Client: The target is a DNA-binding helix-turn-helix protein from Phascolarctobacterium.

Target sequence: MFAEKYRSIGLNILYYRRLKGLSQEALSIKAGLTRSYISKIERGAARCGLEVFFLIAQALEVDPAELISDLPPGTESAQK

Starting nanobody, numbered sequentially along the chain: QVQLQESGGGLVQAGGSLRLSCAASGRTDSIHAMGWFRQAPGKEREFVAAIRLRSGSIKYVDSVKGRFTISRDNSKNTVYLEMNSLKPEDTAVYYCGASDRPGIRASDISKYNYWGQGTQVTVSS

Predicted structure:
């Protein structure tokens, strides 16, 4: 039902993680999660719950509303 | 560095309208949010309205909802504040603020690090 929304959330997390210079490993440590789980969330392959979502927003130091927003033009995934 | 220039202030009767403009120049590709703040005599500068430039999301202080509209010119780094149904309590110096911090809460004044000189808005009764 909401696959496109979770993909958008994942890409927003990827965007802010890269912009802040954090590896997936570094973000996972800050959020108390695994790197594997962060990777799945960023690809839209996992649908995180609200607690995990807010932990990621807190770790990124971004307003959660920016993570839920629709993707702007030019958003690209990071490799690695 | 980023320079902000406000314009459009003035004296208006209660119930009237004004349109403020804020043009950003310099390293504008580093700006993630722009907003309007105001300072009445003897009070601290307070949040009025802001837009986050990546998402386009907009936030207003409750006292101006339905009366003020913030907008952005996509081809310029300019934001506007359309102020309608103005009241004497809207009298203040209005400041344009910008943040180079990504993903901030739009109403968090402590995250805005570029400021214009301010433009006076006076609403007579």
């Amino acid at each position: 039902m909401f696959a496109e929304k979770y993909r958008s959330i994942g890409l927003n997390i990827l965007y802010y993680r890269r912009l802040k210079g954090l590896s997936q490993e570094a973000l996972s440590i800050k959020a108390g999660l695994t790197r594997s789980y962060i990777s799945k969330i960023e690809r839209g392959a996992a649908r995180c719950g609200l607690e995990v979502f807010f932990l990621i927003a807190q770790a990124l130091e971004v307003d959660p509303a920016e993570l839920i927003s629709d993707l702007p033009p030019g958003t690209e995934s990071a490799q690695k | 560095q980023v320079q902000l220039q406000e314009s459009g202030g003035g004296l208006v009767q209660a119930g009237g309208s004004l349109r403020l403009s804020c043009a950003a120049s310099g390293r504008t590709d580093s700006i993630h949010a722009m907003g309007w703040f105001r300072q009445a005599p003897g009070k601290e500068r307070e949040f009025v309205a802001a837009i986050r430039l990546r998402s386009g999301s907009i936030k207003y202080v409750d006292s101006v909802k339905g009366r003020f509209t913030i907008s952005r010119d996509n081809s310029k780094n300019t934001v506007y504040l359309e102020m309608n149904s103005l009241k004497p309590e809207d009298t203040a110096v209005y400041y344009c603020g910008a943040s180079d911090r990504p993903g901030i809460r739009a109403s968090d004044i402590s995250k805005y690090n570029y400021w214009g000189q301010g433009t006076q808005v006076t609403v007579s009764s």

Consultant: Every structure and outcome here is a computational prediction, not an experimental measurement.

Client: The first trial changes the binder's Ser57 to Arg in CDR2 and Ser107 to Asp in CDR3. What happens?

Consultant: Predicted affinity rises, and this becomes the baseline. Ser57 hydrogen-bonded to the target's Glu66; Arg57 instead rests against target Ala65, while binder Arg105 gains contact with target Asp63. A positive side chain plausibly suits this acidic patch. Position 107 makes no lasting contact either way, though the mutations' effects can't be separated.

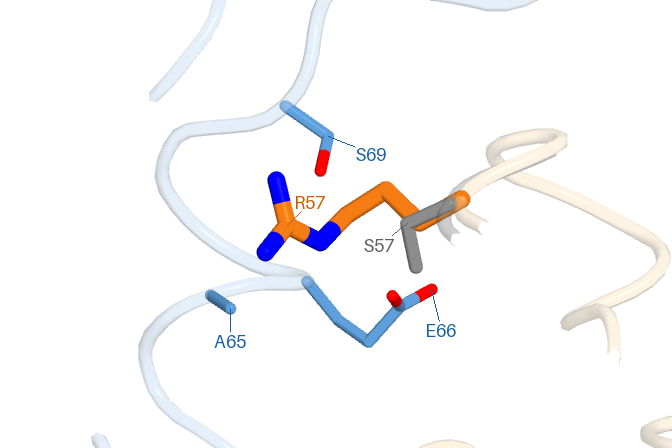
Ser57 to Arg near target Ala65, Glu66 and Ser69, with the old side chain gray, the new one orange and target residues blue. Throughout, dashed lines are the polar contacts of just the one model drawn; only those that persist from model to model count as bonds in the text.

Client: What about Ser55 to Gly, Arg57 to Ser and Asn113 to Asp?

Consultant: Predicted affinity falls sharply, and no reliable binding arrangement emerges. Gly55 lacks the hydroxyl that bonded to target Glu66, and Ser57 gives up the arginine beside Ala65. Both may matter, but Asn113, off the interface in CDR3, changes too.

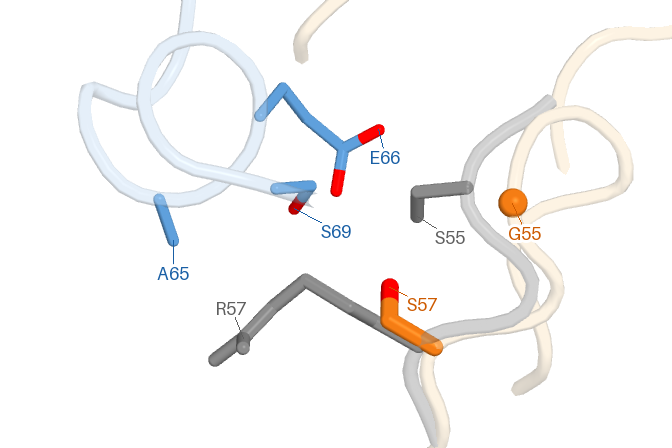
Ser55 to Gly and Arg57 to Ser, overlaid on the baseline pose near target Ala65, Glu66 and Ser69.

Client: And Gly103 to Leu with Arg105 to Lys, in CDR3?

Consultant: The pair is expected to reduce affinity greatly, leaving the binder's placement uncertain. Gly103 made a backbone-to-backbone hydrogen bond with target Asp63, which Arg105 also touched. Leucine may crowd that close approach, although the lysine could contribute.

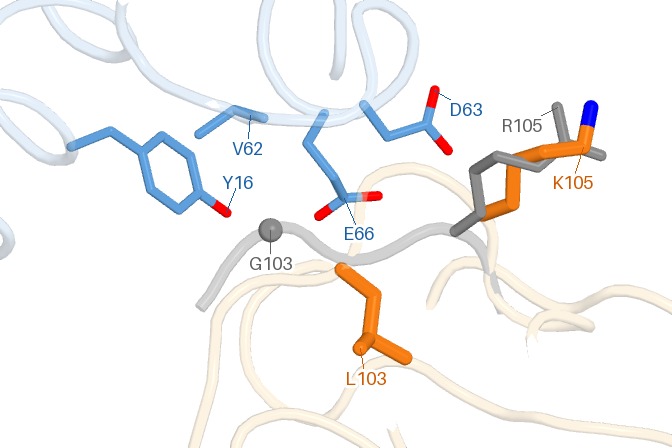
Gly103 to Leu and Arg105 to Lys, overlaid on the baseline pose near target Tyr16, Val62, Asp63 and Glu66.

Client: How do Arg52 to Ser, Ile104 to Ala and Arg105 to Tyr fare?

Consultant: They are expected to enhance affinity, and all join the baseline. In CDR2, Arg52's salt bridges to target Asp63 and Glu66 give way to a Ser52 hydrogen bond with Glu66. Tyr105 lies against both Asp63 and Pro64, and position 104 still just grazes Asp63. Binder Lys59 gains a salt bridge to Asp63, and binder Pro102 a backbone hydrogen bond to target Lys20. Smaller side chains may let the loops settle, while an aromatic ring suits proline's nonpolar surface.

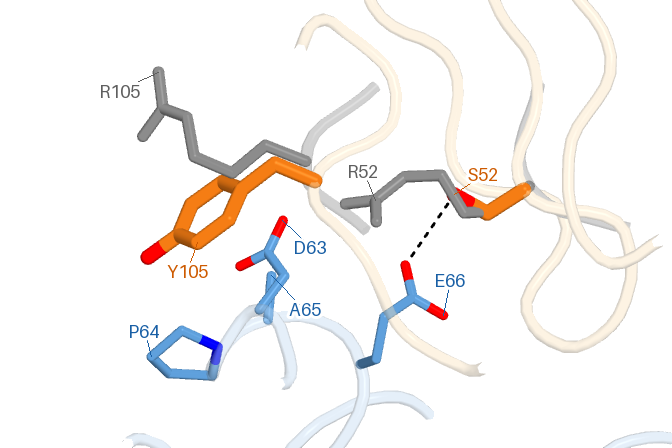
Arg52 to Ser and Arg105 to Tyr beside target Asp63, Pro64, Ala65 and Glu66.

Client: What follows from Ser52 to Glu, Arg54 to Leu and Arg57 to Asp?

Consultant: A large fall in predicted affinity, with no dependable model of the complex. Binder Arg54 hydrogen-bonded to target Asn12 and lay against Tyr15, Tyr16 and Pro72; leucine cannot supply that bond. The new acids replace residues touching Glu66 and Ala65, so repulsion from the acidic patch is also plausible.

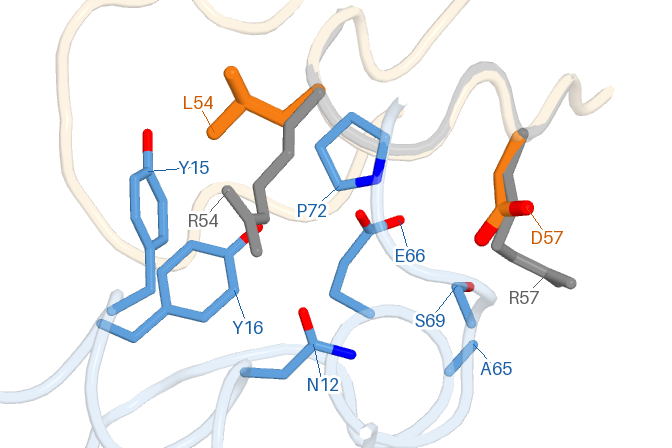
Arg54 to Leu and Arg57 to Asp, overlaid on the baseline pose near target Asn12, Tyr15, Tyr16, Ala65, Glu66 and Pro72.

Client: Take Ser52 to Arg, Arg57 to Ser and Ala104 to Phe.

Consultant: Predicted affinity drops steeply, and the binder's position is unresolved. Ser52's hydroxyl at target Glu66 and Arg57's reach to Ala65 are both removed. The starting design accommodated Arg52 with Ser57, so the trouble may involve their new surroundings, including bulky Phe104 near Asp63.

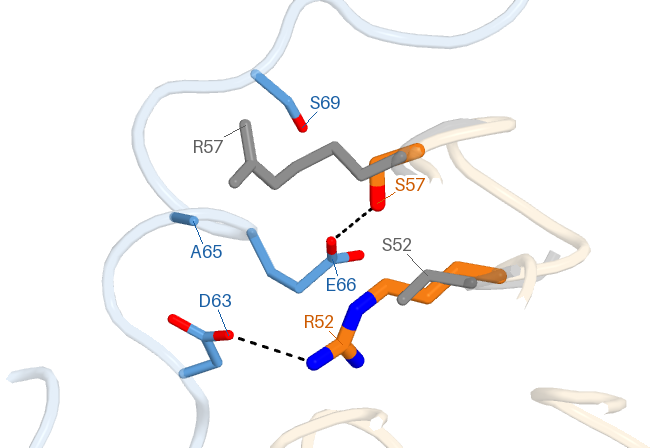
Arg57 to Ser and Ser52 to Arg near target Asp63, Ala65, Glu66 and Ser69.

Client: What about His32 to Arg, in CDR1, with Arg57 to Tyr?

Consultant: This is expected to reduce affinity substantially, and yields no trustworthy complex. His32 only brushed target Tyr15 and Leu19, a largely nonpolar spot that may not suit arginine. Tyr57 removes a positive charge beside the acidic patch. Either could be responsible.

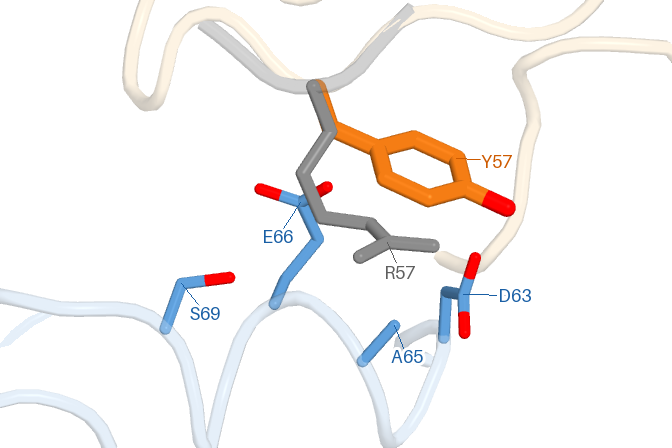
Arg57 to Tyr, overlaid on the baseline pose near target Asp63, Ala65, Glu66 and Ser69.

Client: And Ser52 to His with Lys59 to Arg, both in CDR2?

Consultant: Predicted affinity falls. His52 touches target Glu66 without serine's hydrogen bond, and Arg59 loses lysine's salt bridge to Asp63. Binder Arg54 also slips off target Tyr16. Keeping the charge does not preserve the contact, perhaps because shape matters too.

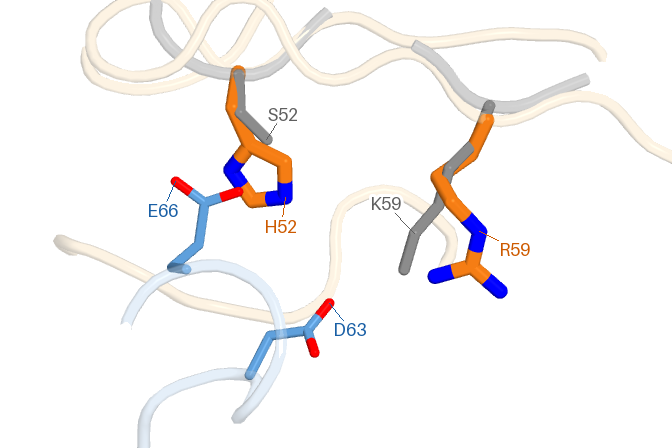
Ser52 to His and Lys59 to Arg near target Asp63 and Glu66.

Client: What does His32 to Tyr do alone?

Consultant: Predicted affinity plunges, and the binder cannot be placed with confidence. His32's faint contact with target Tyr15 and Leu19 doesn't explain so large an effect. The bigger ring may crowd the site or disturb neighboring loops.

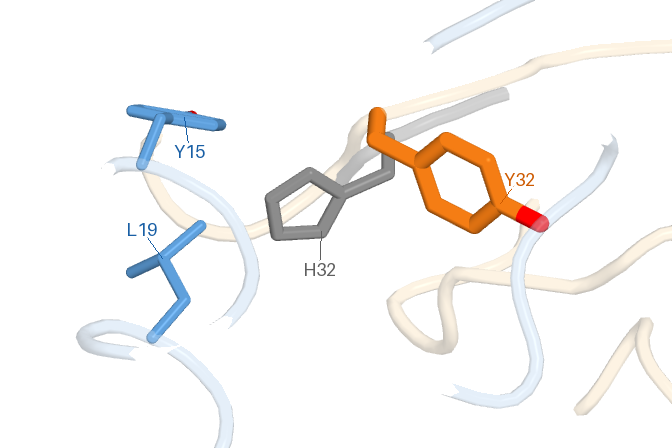
His32 to Tyr, overlaid on the baseline pose near target Tyr15 and Leu19.

Client: How about Ser55 to Gly, Ile58 to Thr and Tyr105 to Arg?

Consultant: Together they are expected to reduce affinity. Gly55 loses the hydrogen bond to target Glu66 and only skims Pro72 and Pro73. Arg105 keeps contact with Asp63 but loses Pro64. Those losses are the likelier causes, since position 58 in CDR2 stays off the target.

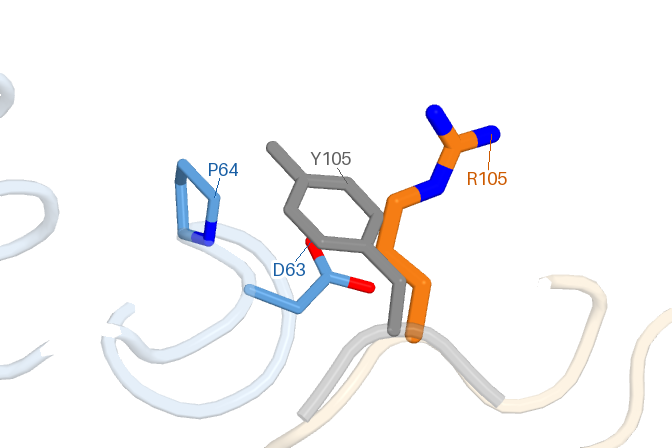
Tyr105 to Arg beside target Asp63 and Pro64.

Client: What comes of Ser55 to Thr with Arg57 to Tyr?

Consultant: Predicted affinity falls a long way, with no well-defined complex. Threonine keeps a hydroxyl, but its methyl group might hinder the bond to target Glu66. Tyr57, replacing the arginine beside Ala65, again accompanies a large loss, making it suspect, though it is not tested alone.

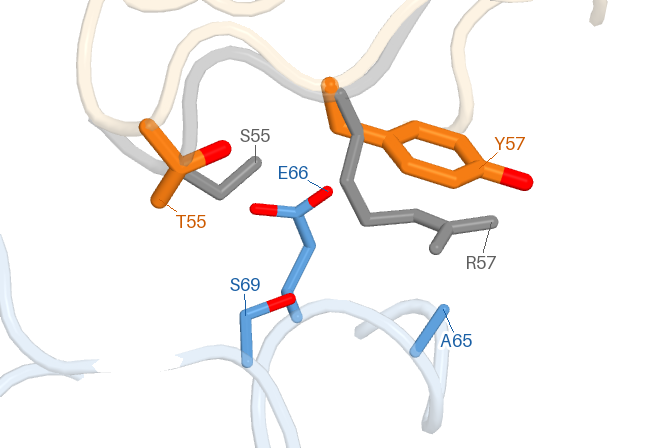
Arg57 to Tyr and Ser55 to Thr, overlaid on the baseline pose near target Ala65, Glu66 and Ser69.

Client: And His32 to Leu with Tyr105 to His?

Consultant: These are expected to reduce affinity severely, and the modelled arrangement is unreliable. The smaller, polar His105 may cover target Asp63 and Pro64 less well than tyrosine. Yet arginine, tyrosine and leucine at binder position 32, beside target Tyr15 and Leu19, all accompany large losses, suggesting something specific to histidine.

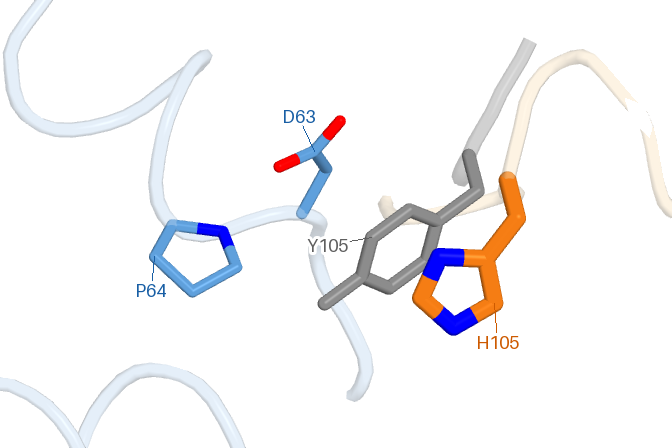
Tyr105 to His, overlaid on the baseline pose near target Asp63 and Pro64.

Client: What does Ala106 to Leu do in CDR3?

Consultant: Predicted affinity rises, so Leu106 enters the baseline. Neither residue holds a contact with the target, and binder Lys59 even loses its salt bridge to target Asp63. The contacts at 106 don't explain the gain; leucine may act indirectly by supporting the loop's shape.

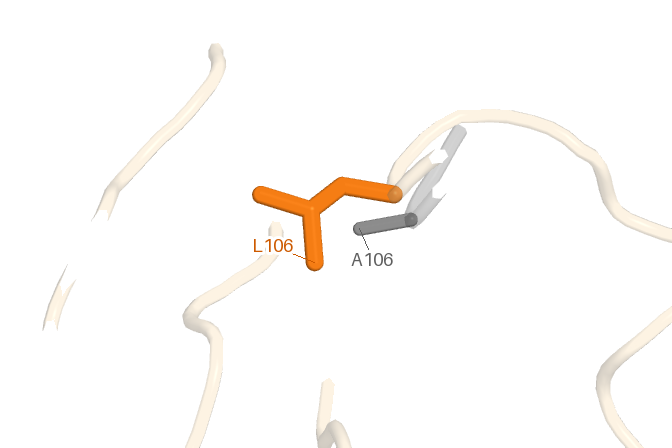
Ala106 to Leu, with no target residue close enough to draw.

Client: What about Ser52 to His, Ser55 to Lys and Tyr105 to Phe?

Consultant: The combination is expected to reduce affinity. Lys55 forms a salt bridge with target Glu66, hydrogen-bonds to its backbone and to Asn12 and Ser69, and touches Pro72. But binder Arg54 leaves Asn12, Tyr15 and Tyr16, picking up Pro73, and His52 again lacks serine's bond to Glu66. Phe105 keeps tyrosine's contacts. Lysine may displace Arg54, so its new bonds could cost more than they bring.

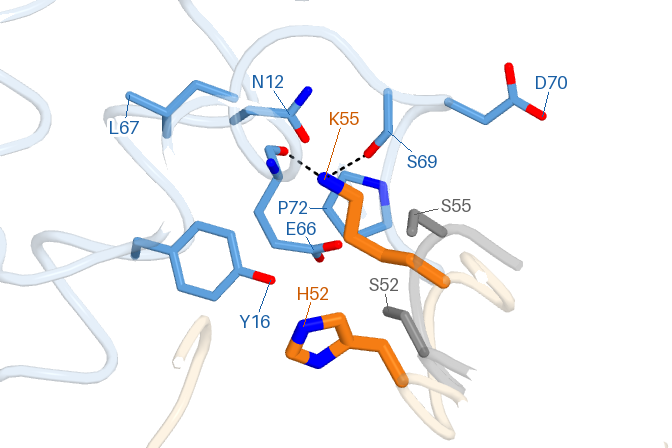
Ser55 to Lys and Ser52 to His near target Asn12, Tyr16, Glu66, Ser69 and Pro72.

Client: And Arg57 to Ser with Ala104 to Ile?

Consultant: Predicted affinity drops markedly. In this baseline, Arg57 forms salt bridges with target Asp63 and Glu66 besides touching Ala65; serine merely grazes Ala65, Glu66 and Ser69. Binder Pro102 also loses its hydrogen bond to target Lys20. The lost charge is a likely cause, though Ile104, still only brushing Asp63, may shift CDR3.

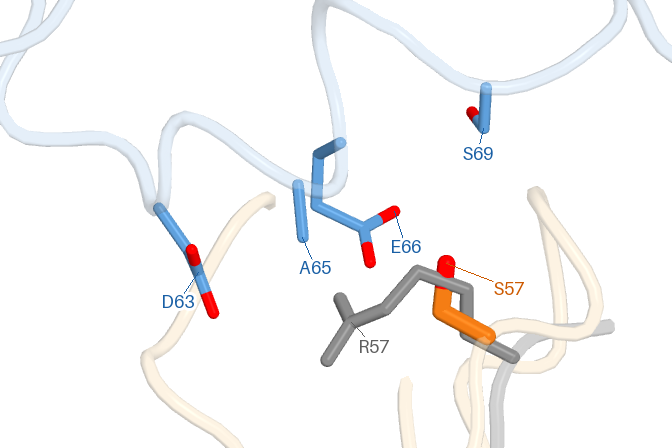
Arg57 to Ser near target Asp63, Ala65, Glu66 and Ser69.

Client: What does Ile58 to Thr do alone?

Consultant: Predicted affinity is essentially unchanged, and the baseline keeps isoleucine. Neither residue engages the target, which supports attributing the earlier loss involving Thr58 to Gly55, Arg105 or both.

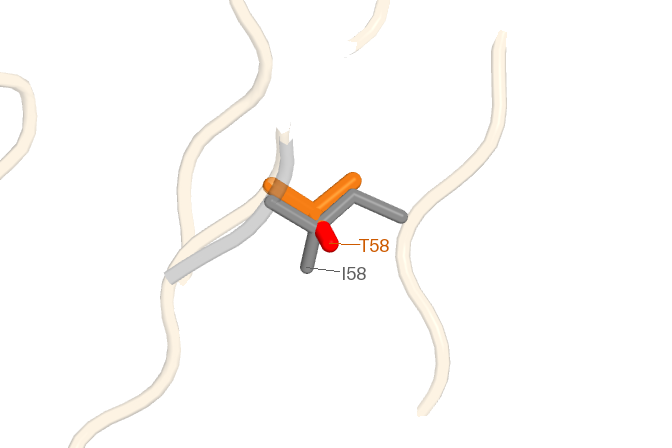
Ile58 to Thr, with no target residue close enough to draw.

Client: Which design is best overall?

Consultant: The baseline carrying Arg52 to Ser, Ser57 to Arg, Ile104 to Ala, Arg105 to Tyr, Ala106 to Leu and Ser107 to Asp. Its predicted affinity is far above the start's, with moderate confidence in the modelled interface.

Its sequence: QVQLQESGGGLVQAGGSLRLSCAASGRTDSIHAMGWFRQAPGKEREFVAAISLRSGRIKYVDSVKGRFTISRDNSKNTVYLEMNSLKPEDTAVYYCGASDRPGAYLDDISKYNYWGQGTQVTVSS

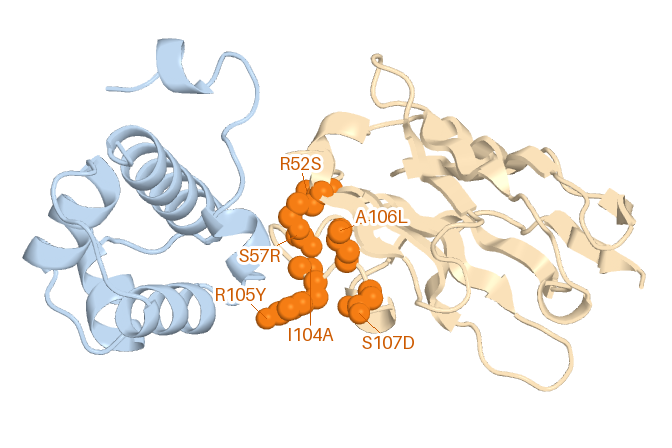
The whole final complex, with the target pale blue, the binder pale orange and side chains that differ from the start as orange spheres.

Client: So what does this target want from a binder?

Consultant: The predictions favor meeting its acidic Asp63 and Glu66 with a long, positive arginine at binder position 57, and small hydrogen-bonding serines at 52 and 55 facing Glu66. Binder Arg54 bonds to target Asn12 and lies along Tyr15, Tyr16 and Pro72. In CDR3, they favor Pro102 against target Tyr16 and Leu19 with its backbone bonded to Lys20, Gly103 close to Asp63's backbone, a small residue at 104, an aromatic tyrosine at 105 over Pro64, and leucine at 106 despite its lack of contact.

They disfavor replacing His32 or Arg57, placing acids opposite the acidic patch, adding bulk at 52, 55, 103 or 104, and gaining contacts at Arg54's expense. Most of these preferences are inferred from combined mutations, so the case for each individual residue remains tentative.